Fitting a nanobody to a charged face of a Flavobacterium DUF1987 protein

The chemical problem at this site is that acidic and basic side chains sit together around a small hydrophobic patch, where a helix meets a strand. A binder has to cover the nonpolar surface while accommodating charges of both signs. The target is a DUF1987 domain-containing protein from Flavobacterium, and the binder is a 120-residue nanobody.

Target: MDRIYQIRKQNNQIGNHAGFTLNCSFKKQETSIKTVDFAIDEYEAQWKEATLEGIAIFYAFYKEHFSGELTITIKNIKWFPVDTRDIIVTYVIIRALCEWFQLDFKPILDQYQFESVLFLNDFSFETKDDIHFFIN

Starting nanobody: QVQLQESGGGSVQAGGSLRLSCVASGSVSSIKMMDWYRQAPGKQRELVAGIMSSDDIYYGDFVKGRFTISRDNAKNTVYLQMDSLKPEDTAVYYCAASTRSGSGKKERYWGHGTQVTVSS

Here is the predicted structure of the unmutated complex.
């Protein structure tokens, strides 16, 4: 089942917005293998490098605790001009994968390279109902 | 600053195989990832496969294990082994490279493309 993980928050007039529609599977086995599949359009593809960086960071942690074949399929990358930056994309994918596997994201994300976005740790992913707040 | 030359395209029967090559030249040390895209007439260009300088590999969802990307760093070449080819794989296949400067500026370079035709 695909899941949607999205964060949209502002800090000092700087927007921070990124999201993913993704699916994960894990097959336990002795040899650890990571497979990343993309089903995204060419505009979303500008975020491939930042996404892959975050997956690599997550996987370095994940493979120390679980042996097997991990498959991650990215079906959509939600982004907005100005509000989406590489660091936000990398932050959000790490946190999304932790949420998928019910792992604590703080040991991974509390490193200095994410310092400017660590305030996001205090916020949950948006729900689908957040976008239907405004009524006529 | 980076030039890309594809080769290895051609015509095959369904179920056949082809191996595409992409040779990079110029400022190759700045390359962070190389990937393959394809475009069939009337369709959007879509990701096929890629490899990062860290050796992390990724694929388009439609690949489903039929294609394999690899790299020979000594030759600045990436390869796309395409097996179990289907008529819907018919497209022009483009090699692309993404670079990052010391200041973090991103640049993207494309090859001219190589035609792959799969007949039923």
């Amino acid at each position: 089942m695909d899941r949607i993980y999205q964060i949209r928050k502002q800090n000092n007039q700087i927007g921070n917005h990124a999201g993913f529609t993704l699916n994960c599977s894990f097959k336990k086995q002795e040899t650890s293998i990571k497979t990343v599949d993309f089903a995204i359009d060419e505009y979303e593809a500008q975020w491939k490098e930042a996404t892959l960086e975050g997956i690599a960071i997550f996987y370095a942690f994940y493979k120390e605790h679980f042996s097997g074949e991990l498959t991650i399929t990215i079906k959509n990358i939600k982004w907005f001009p100005v509000d989406t930056r590489d660091i936000i994309v990398t932050y959000v994918i790490i946190r999304a994968l932790c949420e998928w596997f019910q792992l604590d994201f703080k040991p991974i994300l509390d490193q200095y390279q994410f310092e400017s976005v660590l305030f996001l740790n205090d916020f949950s992913f948006e729900t689908k109902d957040d976008i239907h707040f405004f009524i006529n | 600053q980076v030039q890309l030359q594809e080769s290895g395209g051609g015509s095959v029967q369904a179920g056949g195989s082809l191996r595409l090559s992409c040779v990079a030249s110029g400022s190759v040390s700045s390359i962070k990832m190389m990937d393959w895209y394809r475009q069939a007439p009337g369709k959007q260009r879509e990701l096929v496969a890629g490899i990062m300088s860290s050796d992390d590999i990724y694929y388009g969802d439609f690949v489903k294990g039929r294609f394999t990307i690899s790299r020979d760093n000594a030759k600045n070449t990436v390869y796309l082994q395409m097996d179990s080819l289907k008529p819907e794989d018919t497209a022009v296949y483009y090699c692309a490279a993404s670079t990052r400067s010391g200041s973090g500026k991103k640049e993207r370079y494309w090859g001219h493309g190589t035609q792959v035709t799969v007949s039923s």

Every structure and outcome here is a prediction, and none comes from a binding measurement. Numbering runs sequentially along each chain, without an antibody scheme. All swaps are in the binder, and each mutant is made from and compared with the working design, meaning the best so far.

The first mutant is D35Q/Y59I. Binder Asp35 in CDR1 forms a salt bridge with target Lys48, and Tyr59 in CDR2 makes backbone hydrogen bonds with target Val36 and Phe38. The mutant is predicted to perform worse than the working design. The pose shifts: Gln35 hydrogen-bonds to target Glu49, Ile59 has no steady contact, and binder Leu47 and Asp61 lose their hold on Phe38. New contacts with target Ala56 and Asp37 apparently cannot make up for the lost salt bridge and backbone pairing.

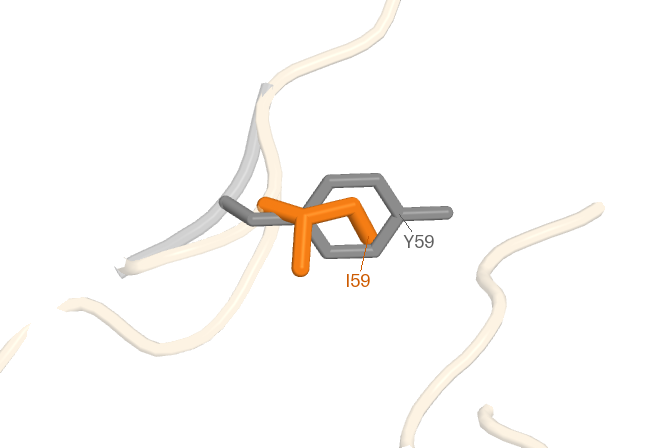
Y59I with the designs superimposed; close-ups show old side chains in gray, new ones in orange and any nearby target residues in blue. The close-ups each come from a single predicted structure, whose polar contacts are dashed; the text follows the consensus of the predictions, so the two can differ.

Next comes M52S/Y58F, in CDR2. Met52 rests on target Leu52, and Tyr58 lies against target Val36, Phe38, Lys48 and Leu52. This yields a binder expected to grip far less firmly, with no reliable pose. Shrinking the methionine may uncover the hydrophobic patch, or the tyrosine hydroxyl may matter; the pair cannot tell us which.

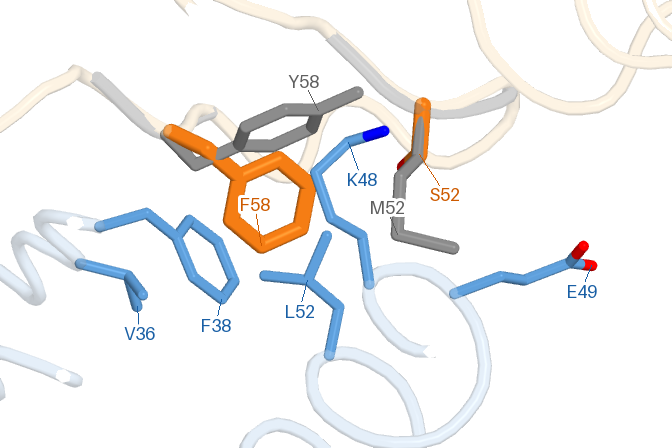
M52S/Y58F overlaid near target Val36, Phe38, Lys48, Glu49 and Leu52.

S29F/K32R changes CDR1, where Ser29 has no steady contact and Lys32 only grazes target Glu49. The mutant is predicted to outperform the working design and replaces it. Arg32 forms salt bridges with target Glu49 and Glu53, while Phe29 stays off the target. Arginine's broad guanidinium plausibly spans two acids a helical turn apart, though a contribution from Phe29 cannot be excluded.

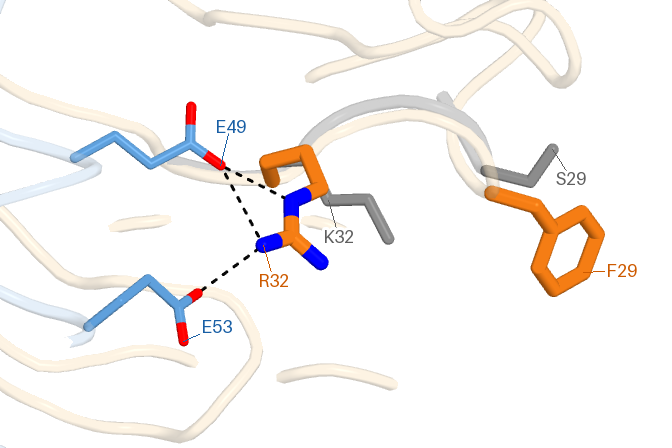
S29F/K32R with target Glu49 and Glu53.

V28I enlarges a CDR1 residue that makes no lasting target contact. Its computed performance is on par with the working design, and it is not kept. Ile28 also stays clear, so the extra carbon probably has nothing to bury against.

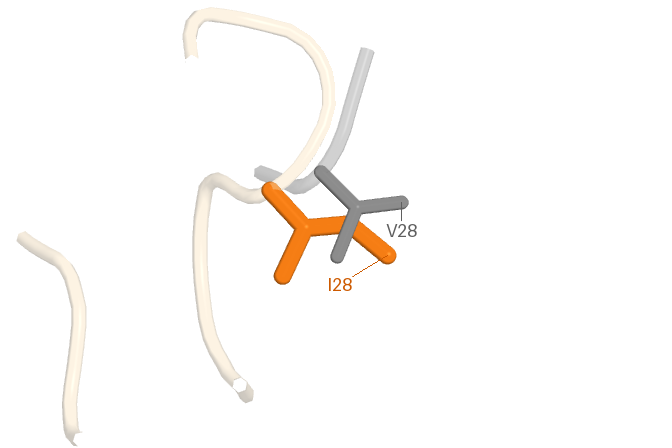
V28I, with no target residue close enough to draw.

R32G/I57M swaps the arginine bridging target Glu49 and Glu53, along with CDR2's Ile57, which brushes target Val36. The predicted grip is much weaker, and no dependable pose emerges. Glycine cannot make either salt bridge and may loosen the loop, but Met57 could share the blame.

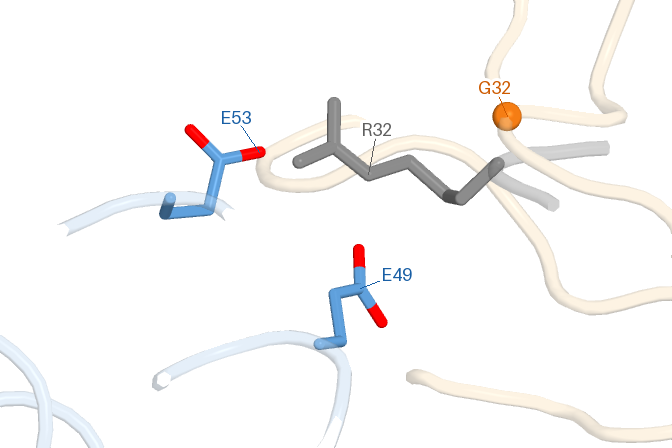
R32G beside target Glu49 and Glu53.

R32G/Y59S pairs the same swap at the bridging arginine with one at Tyr59, whose backbone bonds to target Val36 and Phe38. It is predicted to underperform the working design badly, again without a credible pose. The shared loss of Arg32 is suggestive, although neither mutant isolates it. Serine keeps its backbone groups, so any harm at 59 would probably be indirect.

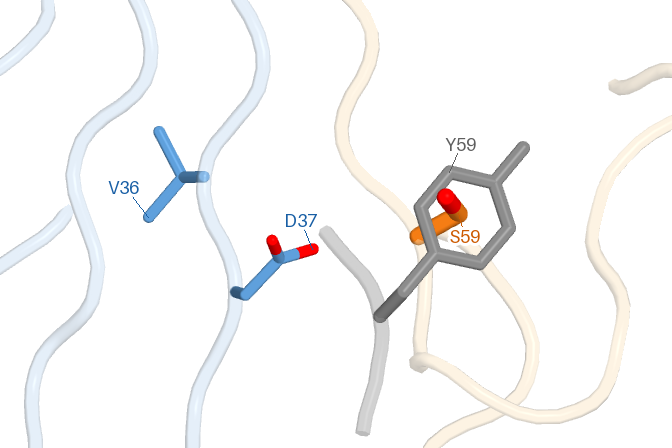
Y59S beside target Val36 and Asp37.

M52K/Y59W alters the methionine on target Leu52 and the tyrosine paired with the target strand. In the model it performs far worse than the working design, and its placement is uncertain. Lysine would bring a charge to a nonpolar contact, and tryptophan's bulk might disturb the backbone pairing.

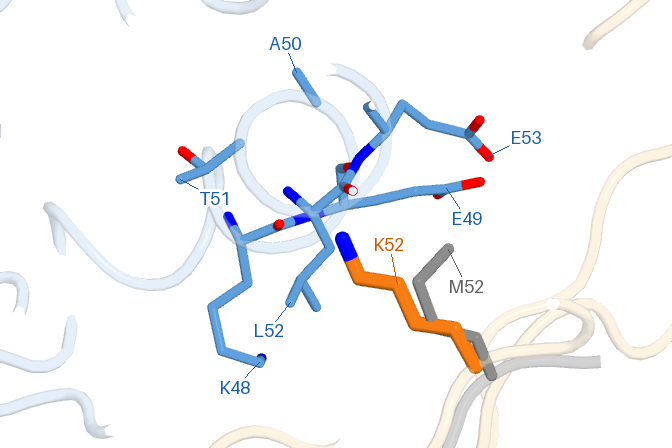
M52K overlaid near target residues Lys48 through Glu53.

M33N/D35Q changes CDR1's Met33, which leans on target Glu49, and Asp35, the partner of target Lys48. The resulting binder is expected to hold less firmly. Both new amides hydrogen-bond to Glu49 and the pose moves. Despite some new contacts, binder Arg32 loses Glu49, Tyr37 loses Lys48 and Leu47 loses Phe38. Both D35Q mutants shift, which suggests that the charge pair with Lys48 helps set the binder's position.

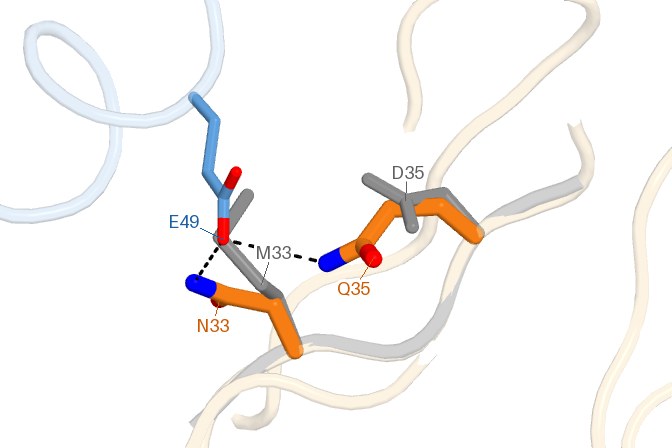
M33N/D35Q and target Glu49, with the designs superimposed.

E107S replaces a CDR3 glutamate with no steady target contact. The binder is predicted to fall far short of the working design and has no trustworthy pose. The contacts do not explain this; Glu107 may support the shape of the loop.

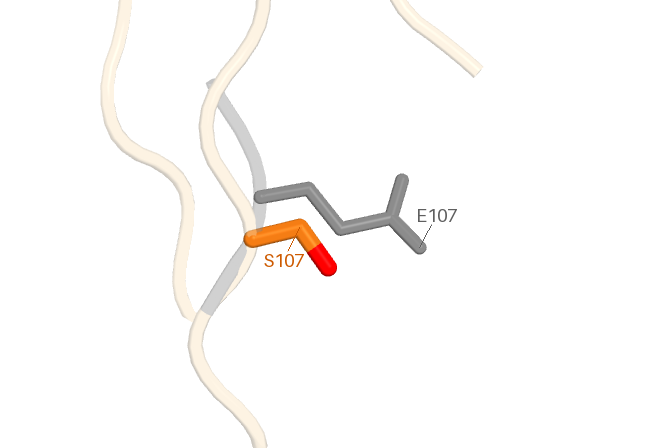
E107S, with no target residue within drawing range.

M52I/I57Y changes the methionine against target Leu52 and the isoleucine skimming target Val36. Predicted performance is far below the working design, with no settled pose. Isoleucine is still hydrophobic, so reach or shape may matter at 52, or tyrosine may be too large at 57.

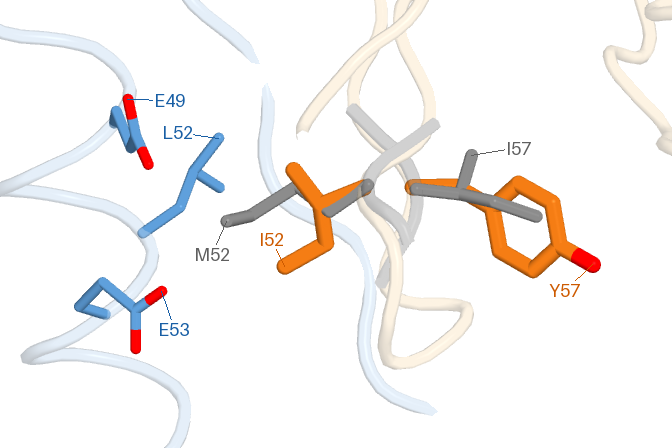
M52I/I57Y overlaid near target Glu49, Leu52 and Glu53.

I57V trims one carbon from that same isoleucine at the edge of target Val36. This yields a binder predicted to grip more firmly, and it becomes the working design. Val57 touches Val36 just as lightly, so the contacts offer no explanation. A smaller branched residue may simply sit better in CDR2.

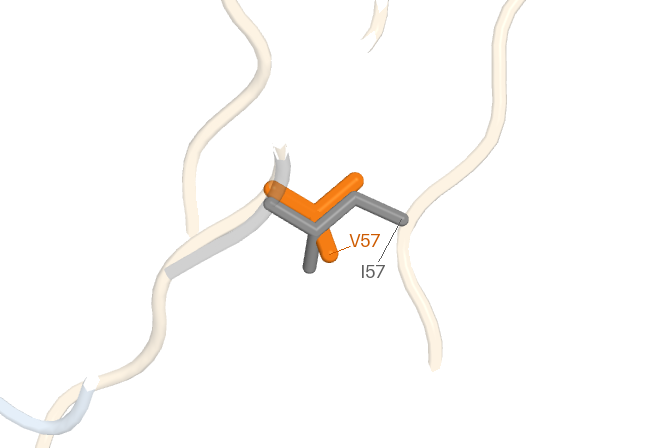
I57V, with no target residue near enough to show.

Y58W/R100K swaps the tyrosine covering target Val36, Phe38, Lys48 and Leu52, plus the CDR3 arginine that bridges target Glu49 and Asp86. The mutant is computed to underperform the working design by a wide margin, without a reliable pose. Both swaps keep their chemical class, so geometry is the likely issue: tryptophan may not fit, or lysine may not span both acids.

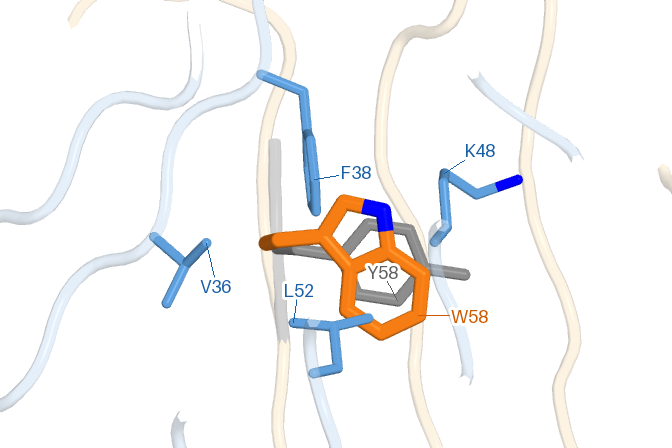
Y58W overlaid near target Val36, Phe38, Lys48 and Leu52.

Y58P/Y59K replaces both CDR2 tyrosines, one covering the hydrophobic patch and one paired with the target strand. It is predicted to do far worse than the working design, and no convincing pose is found. Proline removes the aromatic ring and constrains the backbone right beside the pairing, which could upset both interactions, whatever Lys59 contributes.

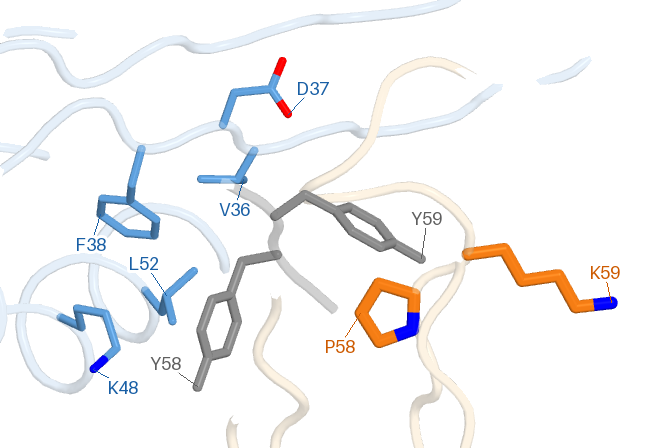
Y58P/Y59K overlaid near target Val36, Asp37, Phe38, Lys48 and Leu52.

M33D/D35E changes Met33, which lies on target Lys48 and Glu49, and Asp35, which pairs with Lys48. The modelled grip is far weaker. Both new acids form salt bridges with Lys48, and the framework gains contacts with target Ile40, Glu42 and Ala45. However, binder Leu47 leaves Lys48, Met52 leaves Leu52, and Asp56 loses its salt bridge with target Lys34. Extra negative charge near Glu49 may be unwelcome, and the additional bridge seems a poor trade for that packing.

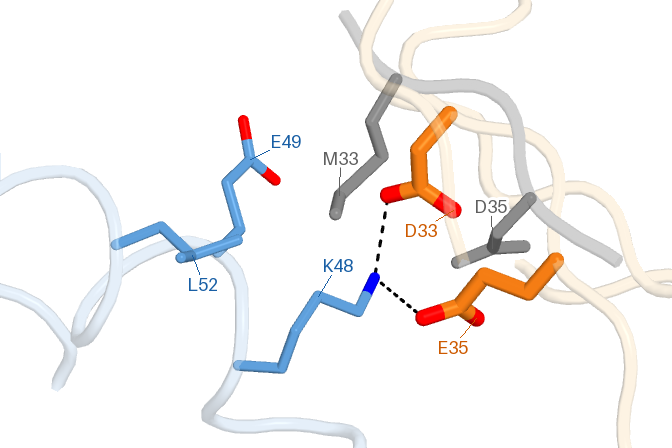
M33D/D35E with target Lys48, Glu49 and Leu52.

S98M/R108N changes CDR3, where Ser98 has no steady contact and Arg108 sits near the like charge of target Lys48. The mutant is predicted to outperform the working design and is kept. Met98 packs against target Glu49, and Asn108 stays off the target. Binder Arg100 now also rests on Glu49, and Lys106 hydrogen-bonds to the backbone of target Gln46. Better packing and relief of repulsion are both plausible causes.

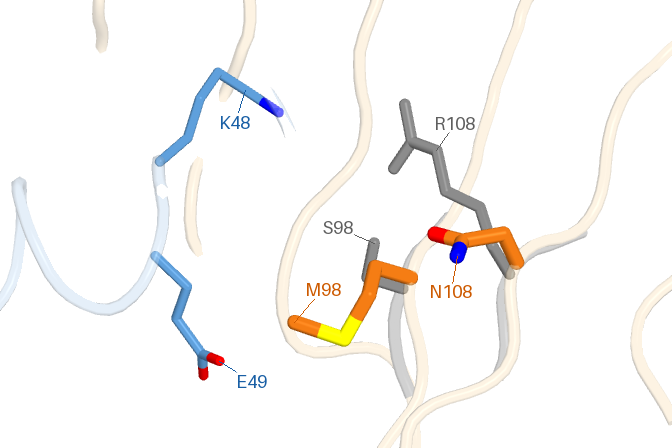
S98M/R108N with target Lys48 and Glu49.

The best design overall carries S29F/K32R/I57V/S98M/R108N. It is predicted to bind far better than the start, with a confidently modelled interface.

Final nanobody: QVQLQESGGGSVQAGGSLRLSCVASGSVFSIRMMDWYRQAPGKQRELVAGIMSSDDVYYGDFVKGRFTISRDNAKNTVYLQMDSLKPEDTAVYYCAAMTRSGSGKKENYWGHGTQVTVSS

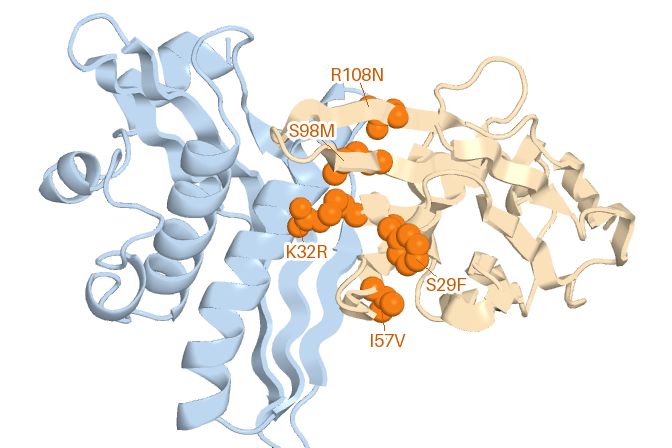
The final complex, with the target pale blue, the binder pale orange and the changed side chains as orange spheres.

For this target, the predictions favor charges matched residue by residue. Binder arginines at 32 and 100 and Lys106 serve the acidic group of target Glu49, Glu53 and Asp86. Target Lys48 is met by binder Asp35 and a hydrogen bond from Tyr37, with a neutral residue at 108, while binder Asp56 pairs with target Lys34. Methionines at 33 and 98 lie along the charged side chains of the helix.

The nonpolar patch of target Val36, Phe38 and Leu52 is best covered by binder Leu47, Met52 and Tyr58, with Tyr59 and Asp61 supplying backbone hydrogen bonds and a small valine at 57. Most of these positions were tested only in pairs, and some not at all, so individual requirements remain inferences. The predictions argue against neutralizing Asp35, crowding Lys48 with acids, stripping Arg32, remodelling 52, 58 or 59, and assuming that a residue such as Glu107 is free to change because it misses the target.